Antibody Fv design against a Cohaesibacter helix-turn-helix protein

The target is a helix-turn-helix domain-containing protein from an uncultured Cohaesibacter species, possibly just one domain of it. The site spans several helices and their adjoining loops.

Target sequence: MTNDHPVRAYRKKHDLSSREAGRLFGCAGSTIDRLEQEGRAPSPELMQRMIDVSDGELLPNDFYKLPKPSNQTAA

Starting Fv: VH: EVQLVESGGGLVQPGGSLRLSCAASGFTSNIDWLSWVRQAPGKGLEWVATIHWVEGETYYLDSVKGRFTISRDSSKNTLYLQMNSLRAEDTAVYYCAPEGSIRDGYWGQGTLVTVSS VL: DIQMTQSPSSLSASVGDRVTITCKASQNVKFQLAWYQQKPGKAPKTLIYLASRLETGVPSRFSGSGSGTDFTLTISSLQPEDFATYFCLQYKSDKSTFGQGTKVEIK

Predicted complex (target, then binder):
Amino acid sequence: MTNDHPVRAYRKKHDLSSREAGRLFGCAGSTIDRLEQEGRAPSPELMQRMIDVSDGELLPNDFYKLPKPSNQTAA
Amino acid sequence: EVQLVESGGGLVQPGGSLRLSCAASGFTSNIDWLSWVRQAPGKGLEWVATIHWVEGETYYLDSVKGRFTISRDSSKNTLYLQMNSLRAEDTAVYYCAPEGSIRDGYWGQGTLVTVSS
Amino acid sequence: DIQMTQSPSSLSASVGDRVTITCKASQNVKFQLAWYQQKPGKAPKTLIYLASRLETGVPSRFSGSGSGTDFTLTISSLQPEDFATYFCLQYKSDKSTFGQGTKVEIK
Repeated sequence: MTNDHPVRAYRKKHDLSSREAGRLFGCAGSTIDRLEQEGRAPSPELMQRMIDVSDGELLPNDFYKLPKPSNQTAA
Repeated sequence: EVQLVESGGGLVQPGGSLRLSCAASGFTSNIDWLSWVRQAPGKGLEWVATIHWVEGETYYLDSVKGRFTISRDSSKNTLYLQMNSLRAEDTAVYYCAPEGSIRDGYWGQGTLVTVSS
Repeated sequence: DIQMTQSPSSLSASVGDRVTITCKASQNVKFQLAWYQQKPGKAPKTLIYLASRLETGVPSRFSGSGSGTDFTLTISSLQPEDFATYFCLQYKSDKSTFGQGTKVEIK
């Protein structure tokens, strides 16, 4: 079970490729790939978009447990 | 709020080229998608191409792939559509529009492209 | 590609009527569906995004519902300014797809 990155868990649950998730969240698909591969939290602006678009299914607390907390924002 | 203004439409022969411009204001600081959408006279809407404003990722309608190139110049806050190898079927009003999950999106007024011998 | 089919193609209604327009996707688009209004000779305007969220400045008589493959735009009390053509758009896939449009005429 690999729920390491919250964005990957969300997009798999909703049957989204990284490109499709990018269109939903307002970023490139490669940004989604990079976040997941590097274990990083999204920027504050992208995190807020993800929280809003997911209707709270993604939350700031989901990201603070990441193995690499670089760029992580506790909003 | 975003304001979008298209220009560069005109009459061109089949096989010709044309570059459309879309001047954007109020739009420059966010991660966002912009699209070209066209409407043939008396017809419905057809999505043509999309670009991510900041990151430059692009998607195209299959029938225009290889002929049209969407691009942007962030220093001029301008979106472009380079149209090559134009066909009669490309005749339409071309709109520039925000796309995706953004509130407060406004479409431009459109610019007419006519491809005719 | 995902095909979007709108029903009806056109309708006539009186001021004050409840109007319902449907949009059916050939594949599951989850909630990534938008509704647009276009008046003759004008650019389209966004009404609804993410299937049910009302765009800023759009009157509350407009509402959107549905998810997956079946979506509905409702005008609860039709007004004279609502004479227009309405389009749905899916934007889940890499290639966005519009429905063919529904023309609403005021009697």

Numbering is sequential along each chain. Binder residues are marked VH or VL, and unmarked residues belong to the target. All structures and binding effects here are model predictions, and experiments might show otherwise.

At the start, VH Glu99, VL Asp94 and VL Lys92 pair with target Arg23, Arg19 and Glu20, respectively. VH also covers the loop from Gly26 to Ala28, while VL reaches Leu24, Asp52, Val53 and Asp55.

Binding by the first mutant, VH Asn30Ser + Ile31Leu + His52Gln, is predicted to surpass that of the starting design. Neither VH Asn30 nor VH Ile31 has a steady contact, whereas VH Ser30 hydrogen-bonds to Glu45, and VH Leu31 settles against Gly26, Glu45, Leu46 and Arg49, its backbone bonding to Arg49. VH Gln52, like the histidine, bonds to the Gly26 backbone and touches Cys27. The new hold on the Glu45 helix may explain the gain, though no swap is tested alone. This mutant becomes the current lead.

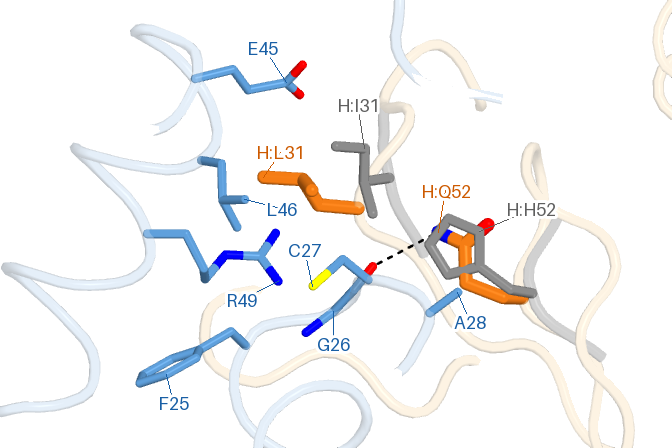
VH Ile31Leu and His52Gln near target Gly26, Cys27, Glu45, Leu46 and Arg49, with old side chains gray, new ones orange and target residues blue. In every panel, a dashed line is a polar contact in that particular model; the description keeps to bonds found in a majority of the models.

After VH Val54Leu + VL Leu50Tyr + VL Asp94Asn, modelled binding is worse than the current lead's. VH position 54 has no steady contact either way. VL Tyr50 keeps the leucine's contact with Val53 and adds packing and a hydrogen bond at Leu24, but neutral VL Asn94 gives up the Arg19 salt bridge. The links from VH Ser30 to Glu45 and VL Arg53 to Asp55 also go. These losses may outweigh the additions, and the swaps are dropped.

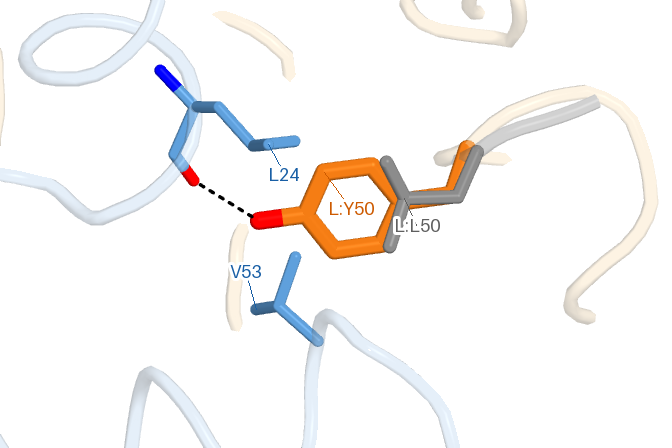
VL Leu50Tyr beside target Leu24 and Val53.

In the VL Tyr91Phe mutant, the computed bond with the target is about as strong as in the current lead, which stays. Either ring only grazes Arg23, so the hydroxyl seems dispensable. VH Ile102 loses contact with Arg49 at no evident cost.

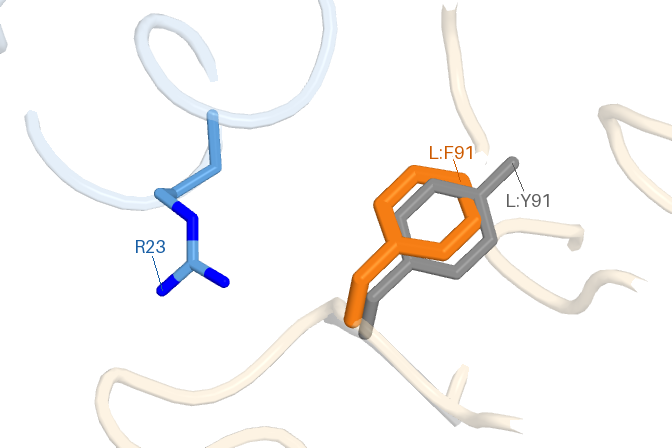
VL Tyr91Phe beside target Arg23.

Versus the current lead, VH Val54Thr + VH Glu57Pro + VL Arg53Tyr is predicted to be a far weaker binder. It cannot be placed reliably, so its contacts are unknown. In the lead, VH Glu57 lies against Ala28 and bonds to the Gly29 backbone, while VL Arg53 pairs with Asp52 and Asp55. Losing either charge, or constraining the backbone with proline, could be responsible.

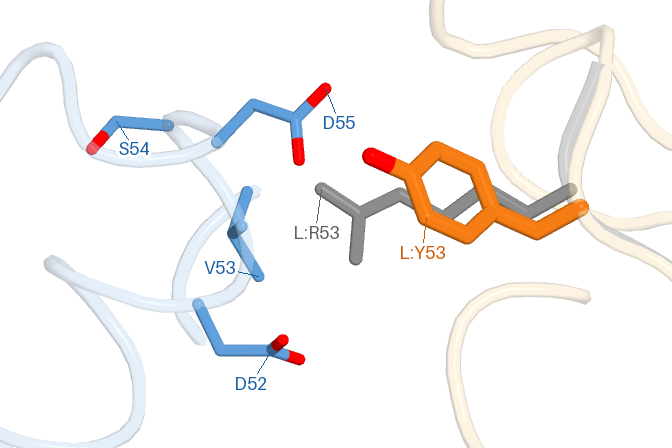
VL Arg53Tyr laid onto the earlier design's pose, near target Asp52, Val53 and Asp55.

Binding by VH Ser30His + Leu31Thr + Trp33Asp is expected to trail the current lead's by a wide margin. No dependable pose emerges. The swaps replace two residues holding the Glu45 helix, along with the indole that bonds to the Gly22 backbone and covers Arg23, Gly26 and Cys27. Threonine and aspartate probably cover this surface poorly, but their effects cannot be separated.

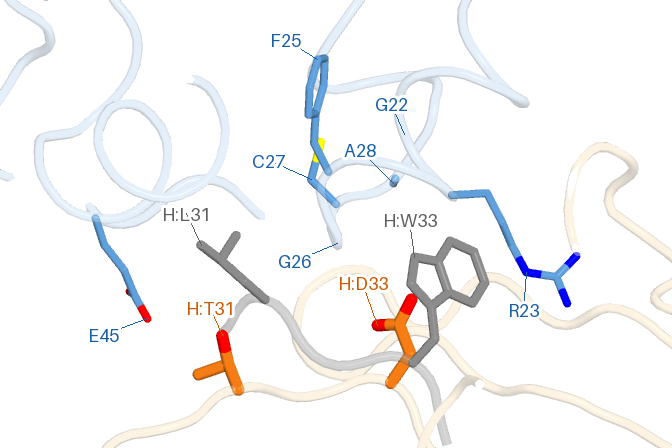
VH Leu31Thr and Trp33Asp laid onto the earlier design's pose, near target Gly22, Arg23, Gly26, Cys27 and Glu45.

After VH Tyr59Gln, predicted binding is on par with the current lead's. The tyrosine rests against Arg19 and Arg23, while glutamine only brushes Arg19. A new salt bridge from VH Glu57 to Arg19 may compensate. The swap is not kept.

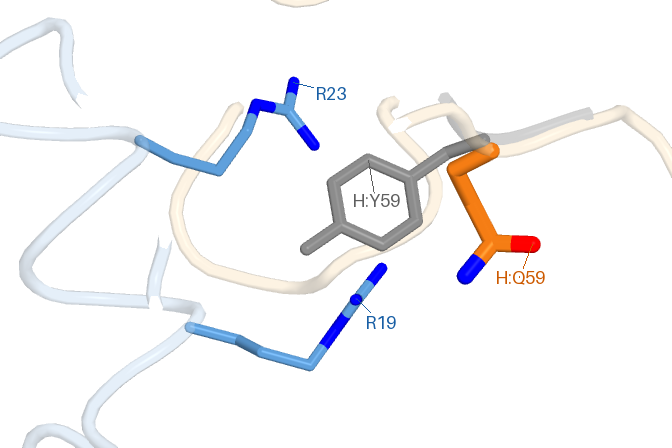
VH Tyr59Gln beside target Arg19 and Arg23.

In the VL Arg53Trp mutant, the modelled bond with the target is far weaker than in the current lead. Arginine forms salt bridges with Asp52 and Asp55 and hydrogen bonds to the Asp52 and Val53 backbones. Tryptophan merely leans on Asp55, and VH Trp33 also loses its bond to Gly22. This acidic patch appears to need a positively charged hydrogen-bond donor.

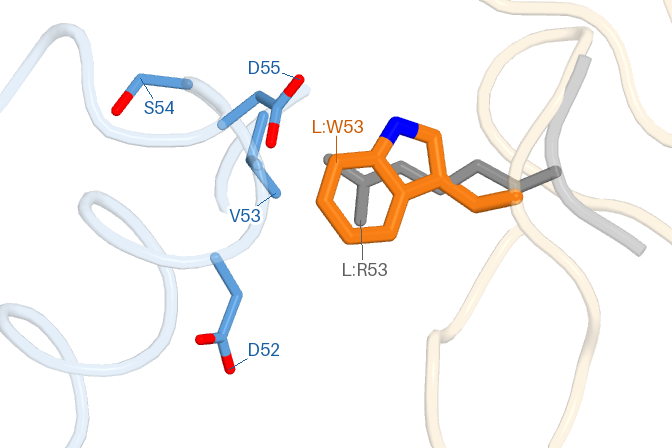
VL Arg53Trp beside target Asp52, Val53 and Asp55.

Against the current lead, VH Glu57Asn is computed to be much the weaker binder. Asparagine is shorter and uncharged, so it may fail to reproduce the glutamate's contacts with Ala28 and the Gly29 backbone. With no trustworthy pose for the mutant, that remains an inference.

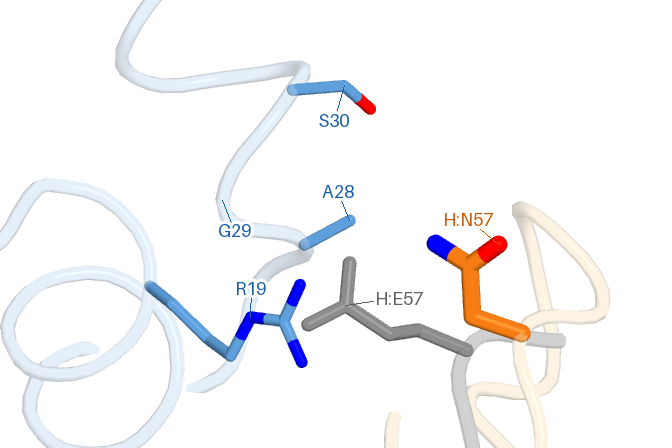
VH Glu57Asn near target Arg19, Ala28 and Gly29.

Binding by VH Leu31Ile + VH Gln52Tyr + VL Arg53Asn is predicted to fall far behind the current lead's. Its placement is uncertain. Isoleucine branches closer to the backbone and may fit poorly by Leu46 and Arg49, tyrosine may crowd Gly26 and Cys27, and asparagine cannot form the arginine's salt bridges. Any of these could contribute.

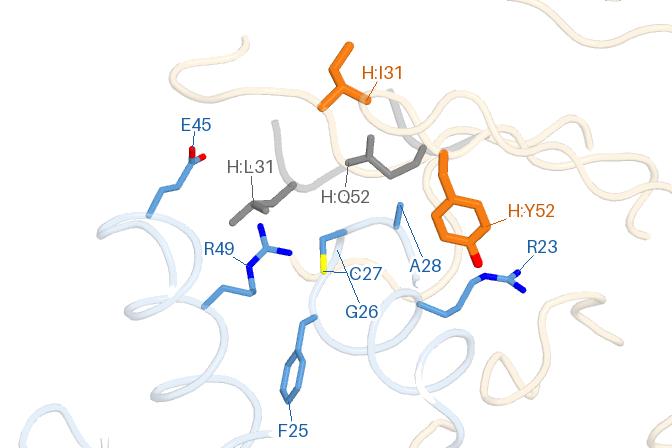
VH Leu31Ile and Gln52Tyr laid onto the earlier design's pose, near target Gly26, Cys27, Glu45 and Arg49.

After VH Glu57Asn + VL Lys30His + VL Asp94Gln, expected binding is far worse than the current lead's. VL His30 rests on His14, which the lysine only skims. However, VH Asn57 leaves Ala28 and Gly29, and VL Gln94 trades the Arg19 salt bridge and Arg23 hydrogen bond for glancing contacts. VH Trp33 also loses its Gly22 bond and Cys27 packing. The VH swap, damaging alone, could account for much of this.

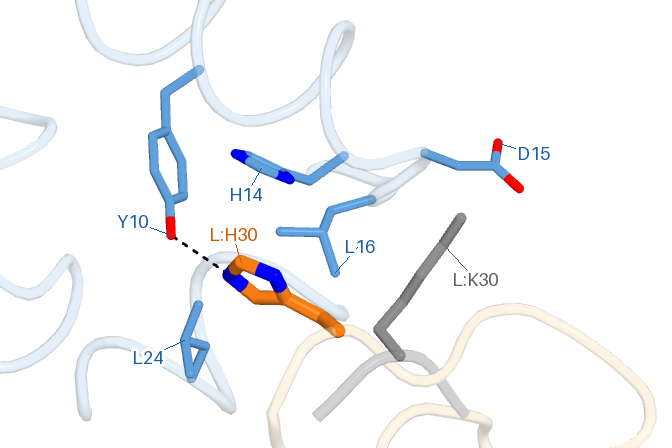
VL Lys30His near target His14, Asp15 and Leu16.

In the VL Asp94Leu mutant, the predicted bond with the target is weaker than in the current lead. Leucine keeps the bond from its backbone to Arg23 and lies against Arg19 and Glu20, but this packing apparently cannot replace the Arg19 salt bridge. VH contacts shift too, with gains at Gly22 and Ala28 while VH Ser30 and VH Leu31 release Glu45.

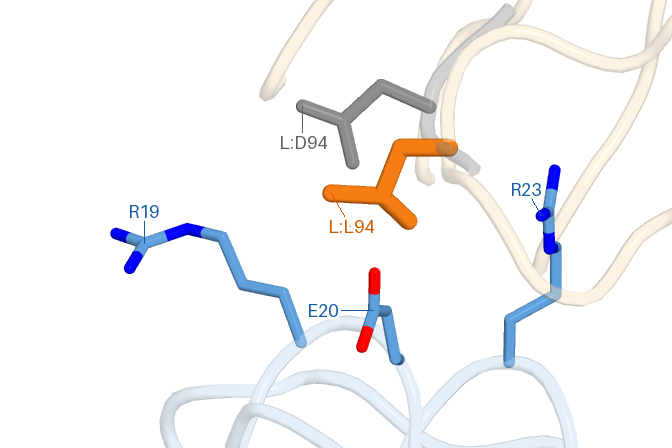
VL Asp94Leu beside target Arg19, Glu20 and Arg23.

Versus the current lead, VH Trp33Tyr is modelled as an about equally good binder. Tyrosine still covers Arg23, Gly26 and Cys27, and bonds to the backbone of Cys27 instead of Gly22. VH Thr50 gains a bond to Arg23, and VH Glu57 a salt bridge to Arg19. Another hydrogen-bonding aromatic seems to serve here, though the lead retains tryptophan.

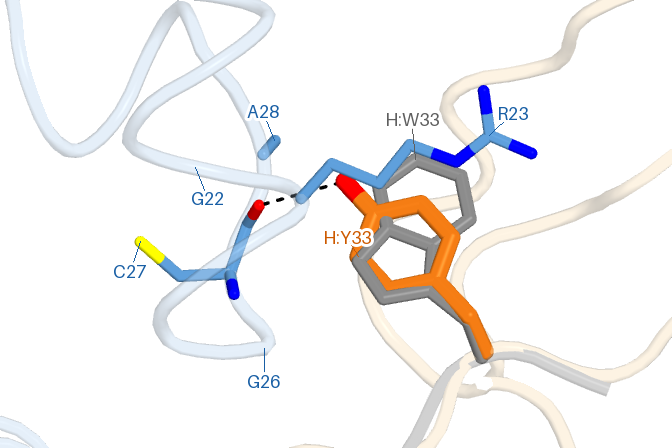
VH Trp33Tyr beside target Gly22, Arg23, Gly26 and Cys27.

Binding by VH Ser29Lys + VL Gln32Asn + VL Asp94Ser is computed to lag far behind the current lead's. VH Lys29 lacks the serine's bond to Glu45, the shorter VL Asn32 scarcely reaches Leu24, and VL Ser94 forfeits the Arg19 salt bridge. Packing by VH Leu31 on Gly26 and Arg49 also disappears. The cost may be spread across these losses.

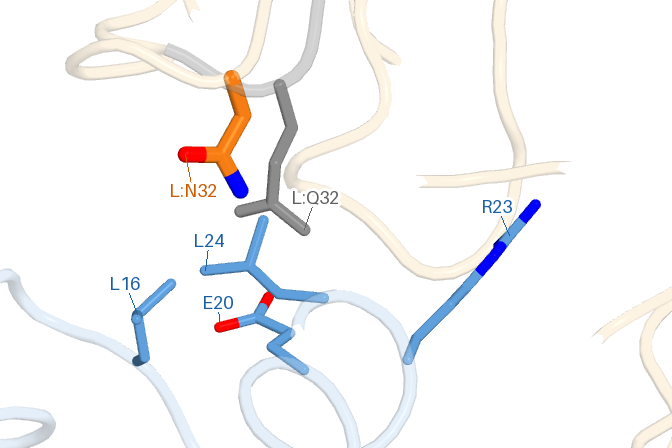
VL Gln32Asn near target Leu16 and Leu24.

After VH Gln52Trp, predicted binding is much worse than the current lead's. The indole touches Arg23, Gly26, Cys27 and Ala28 but lacks glutamine's hydrogen bond to the Gly26 backbone. VH Ser30 and VH Leu31 both lose Glu45, suggesting that the bulk displaces the neighbouring VH loop.

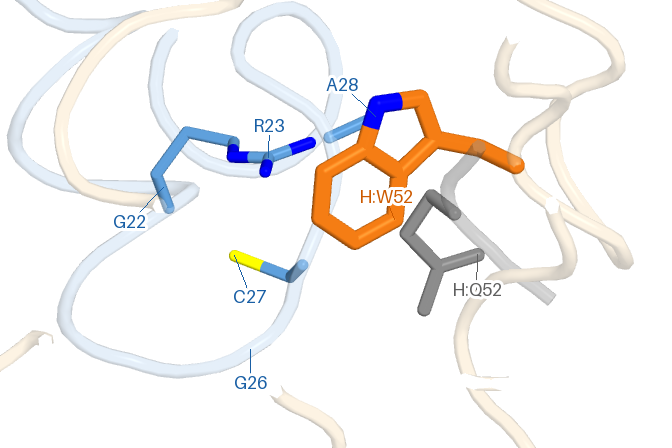
VH Gln52Trp beside target Arg23, Gly26, Cys27 and Ala28.

In the VH Asp32Tyr mutant, the modelled bond with the target is stronger than in the current lead, and the swap is kept. Aspartate lightly touches Gly26 and Arg49, tyrosine only Gly26, and VH Ile102 loses its Arg49 contact. These contacts do not explain the gain.

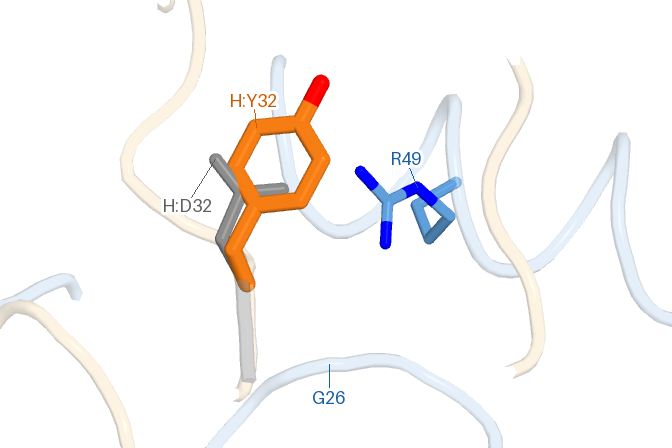
VH Asp32Tyr near target Gly26 and Arg49.

The best design overall carries VH Asn30Ser + Ile31Leu + Asp32Tyr + His52Gln. It is predicted to bind far better than the start, with a confidently modelled interface.

Final Fv: VH: EVQLVESGGGLVQPGGSLRLSCAASGFTSSLYWLSWVRQAPGKGLEWVATIQWVEGETYYLDSVKGRFTISRDSSKNTLYLQMNSLRAEDTAVYYCAPEGSIRDGYWGQGTLVTVSS VL: DIQMTQSPSSLSASVGDRVTITCKASQNVKFQLAWYQQKPGKAPKTLIYLASRLETGVPSRFSGSGSGTDFTLTISSLQPEDFATYFCLQYKSDKSTFGQGTKVEIK

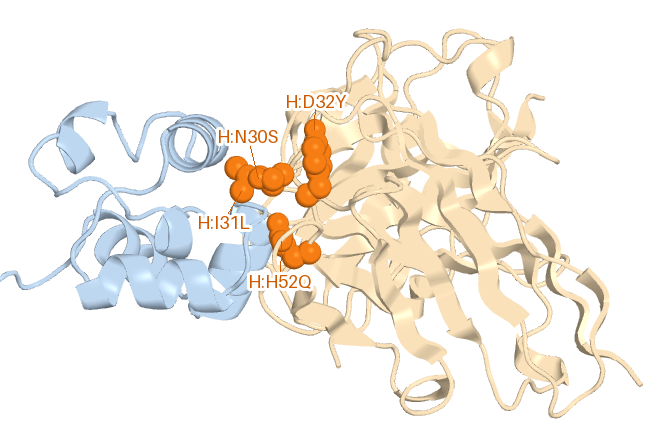
The whole final complex, with the target pale blue, the binder pale orange and side chains that differ from the start as orange spheres.

The predictions favor matching this target's charges: arginine at VL 53 by Asp52, and aspartate at VL 94 by Arg19. The pairings of VH Glu99 with Arg23 and VL Lys92 with Glu20 persist but are untested. From Gly22 to Gly29, the predictions favor tryptophan or tyrosine at VH 33, a modestly sized hydrogen-bonding residue such as glutamine at VH 52, and glutamate at VH 57. Toward the Glu45 helix they favor serines at VH 29 and 30 with leucine at VH 31, although that evidence comes from combined swaps. Tyrosine at VH 32 helps for unclear reasons, while VH 59 tolerates glutamine and VL 91 phenylalanine. They argue against removing the charges at VL 53, VL 94 or VH 57, placing a large aromatic at VH 52, or trading a salt bridge for extra packing.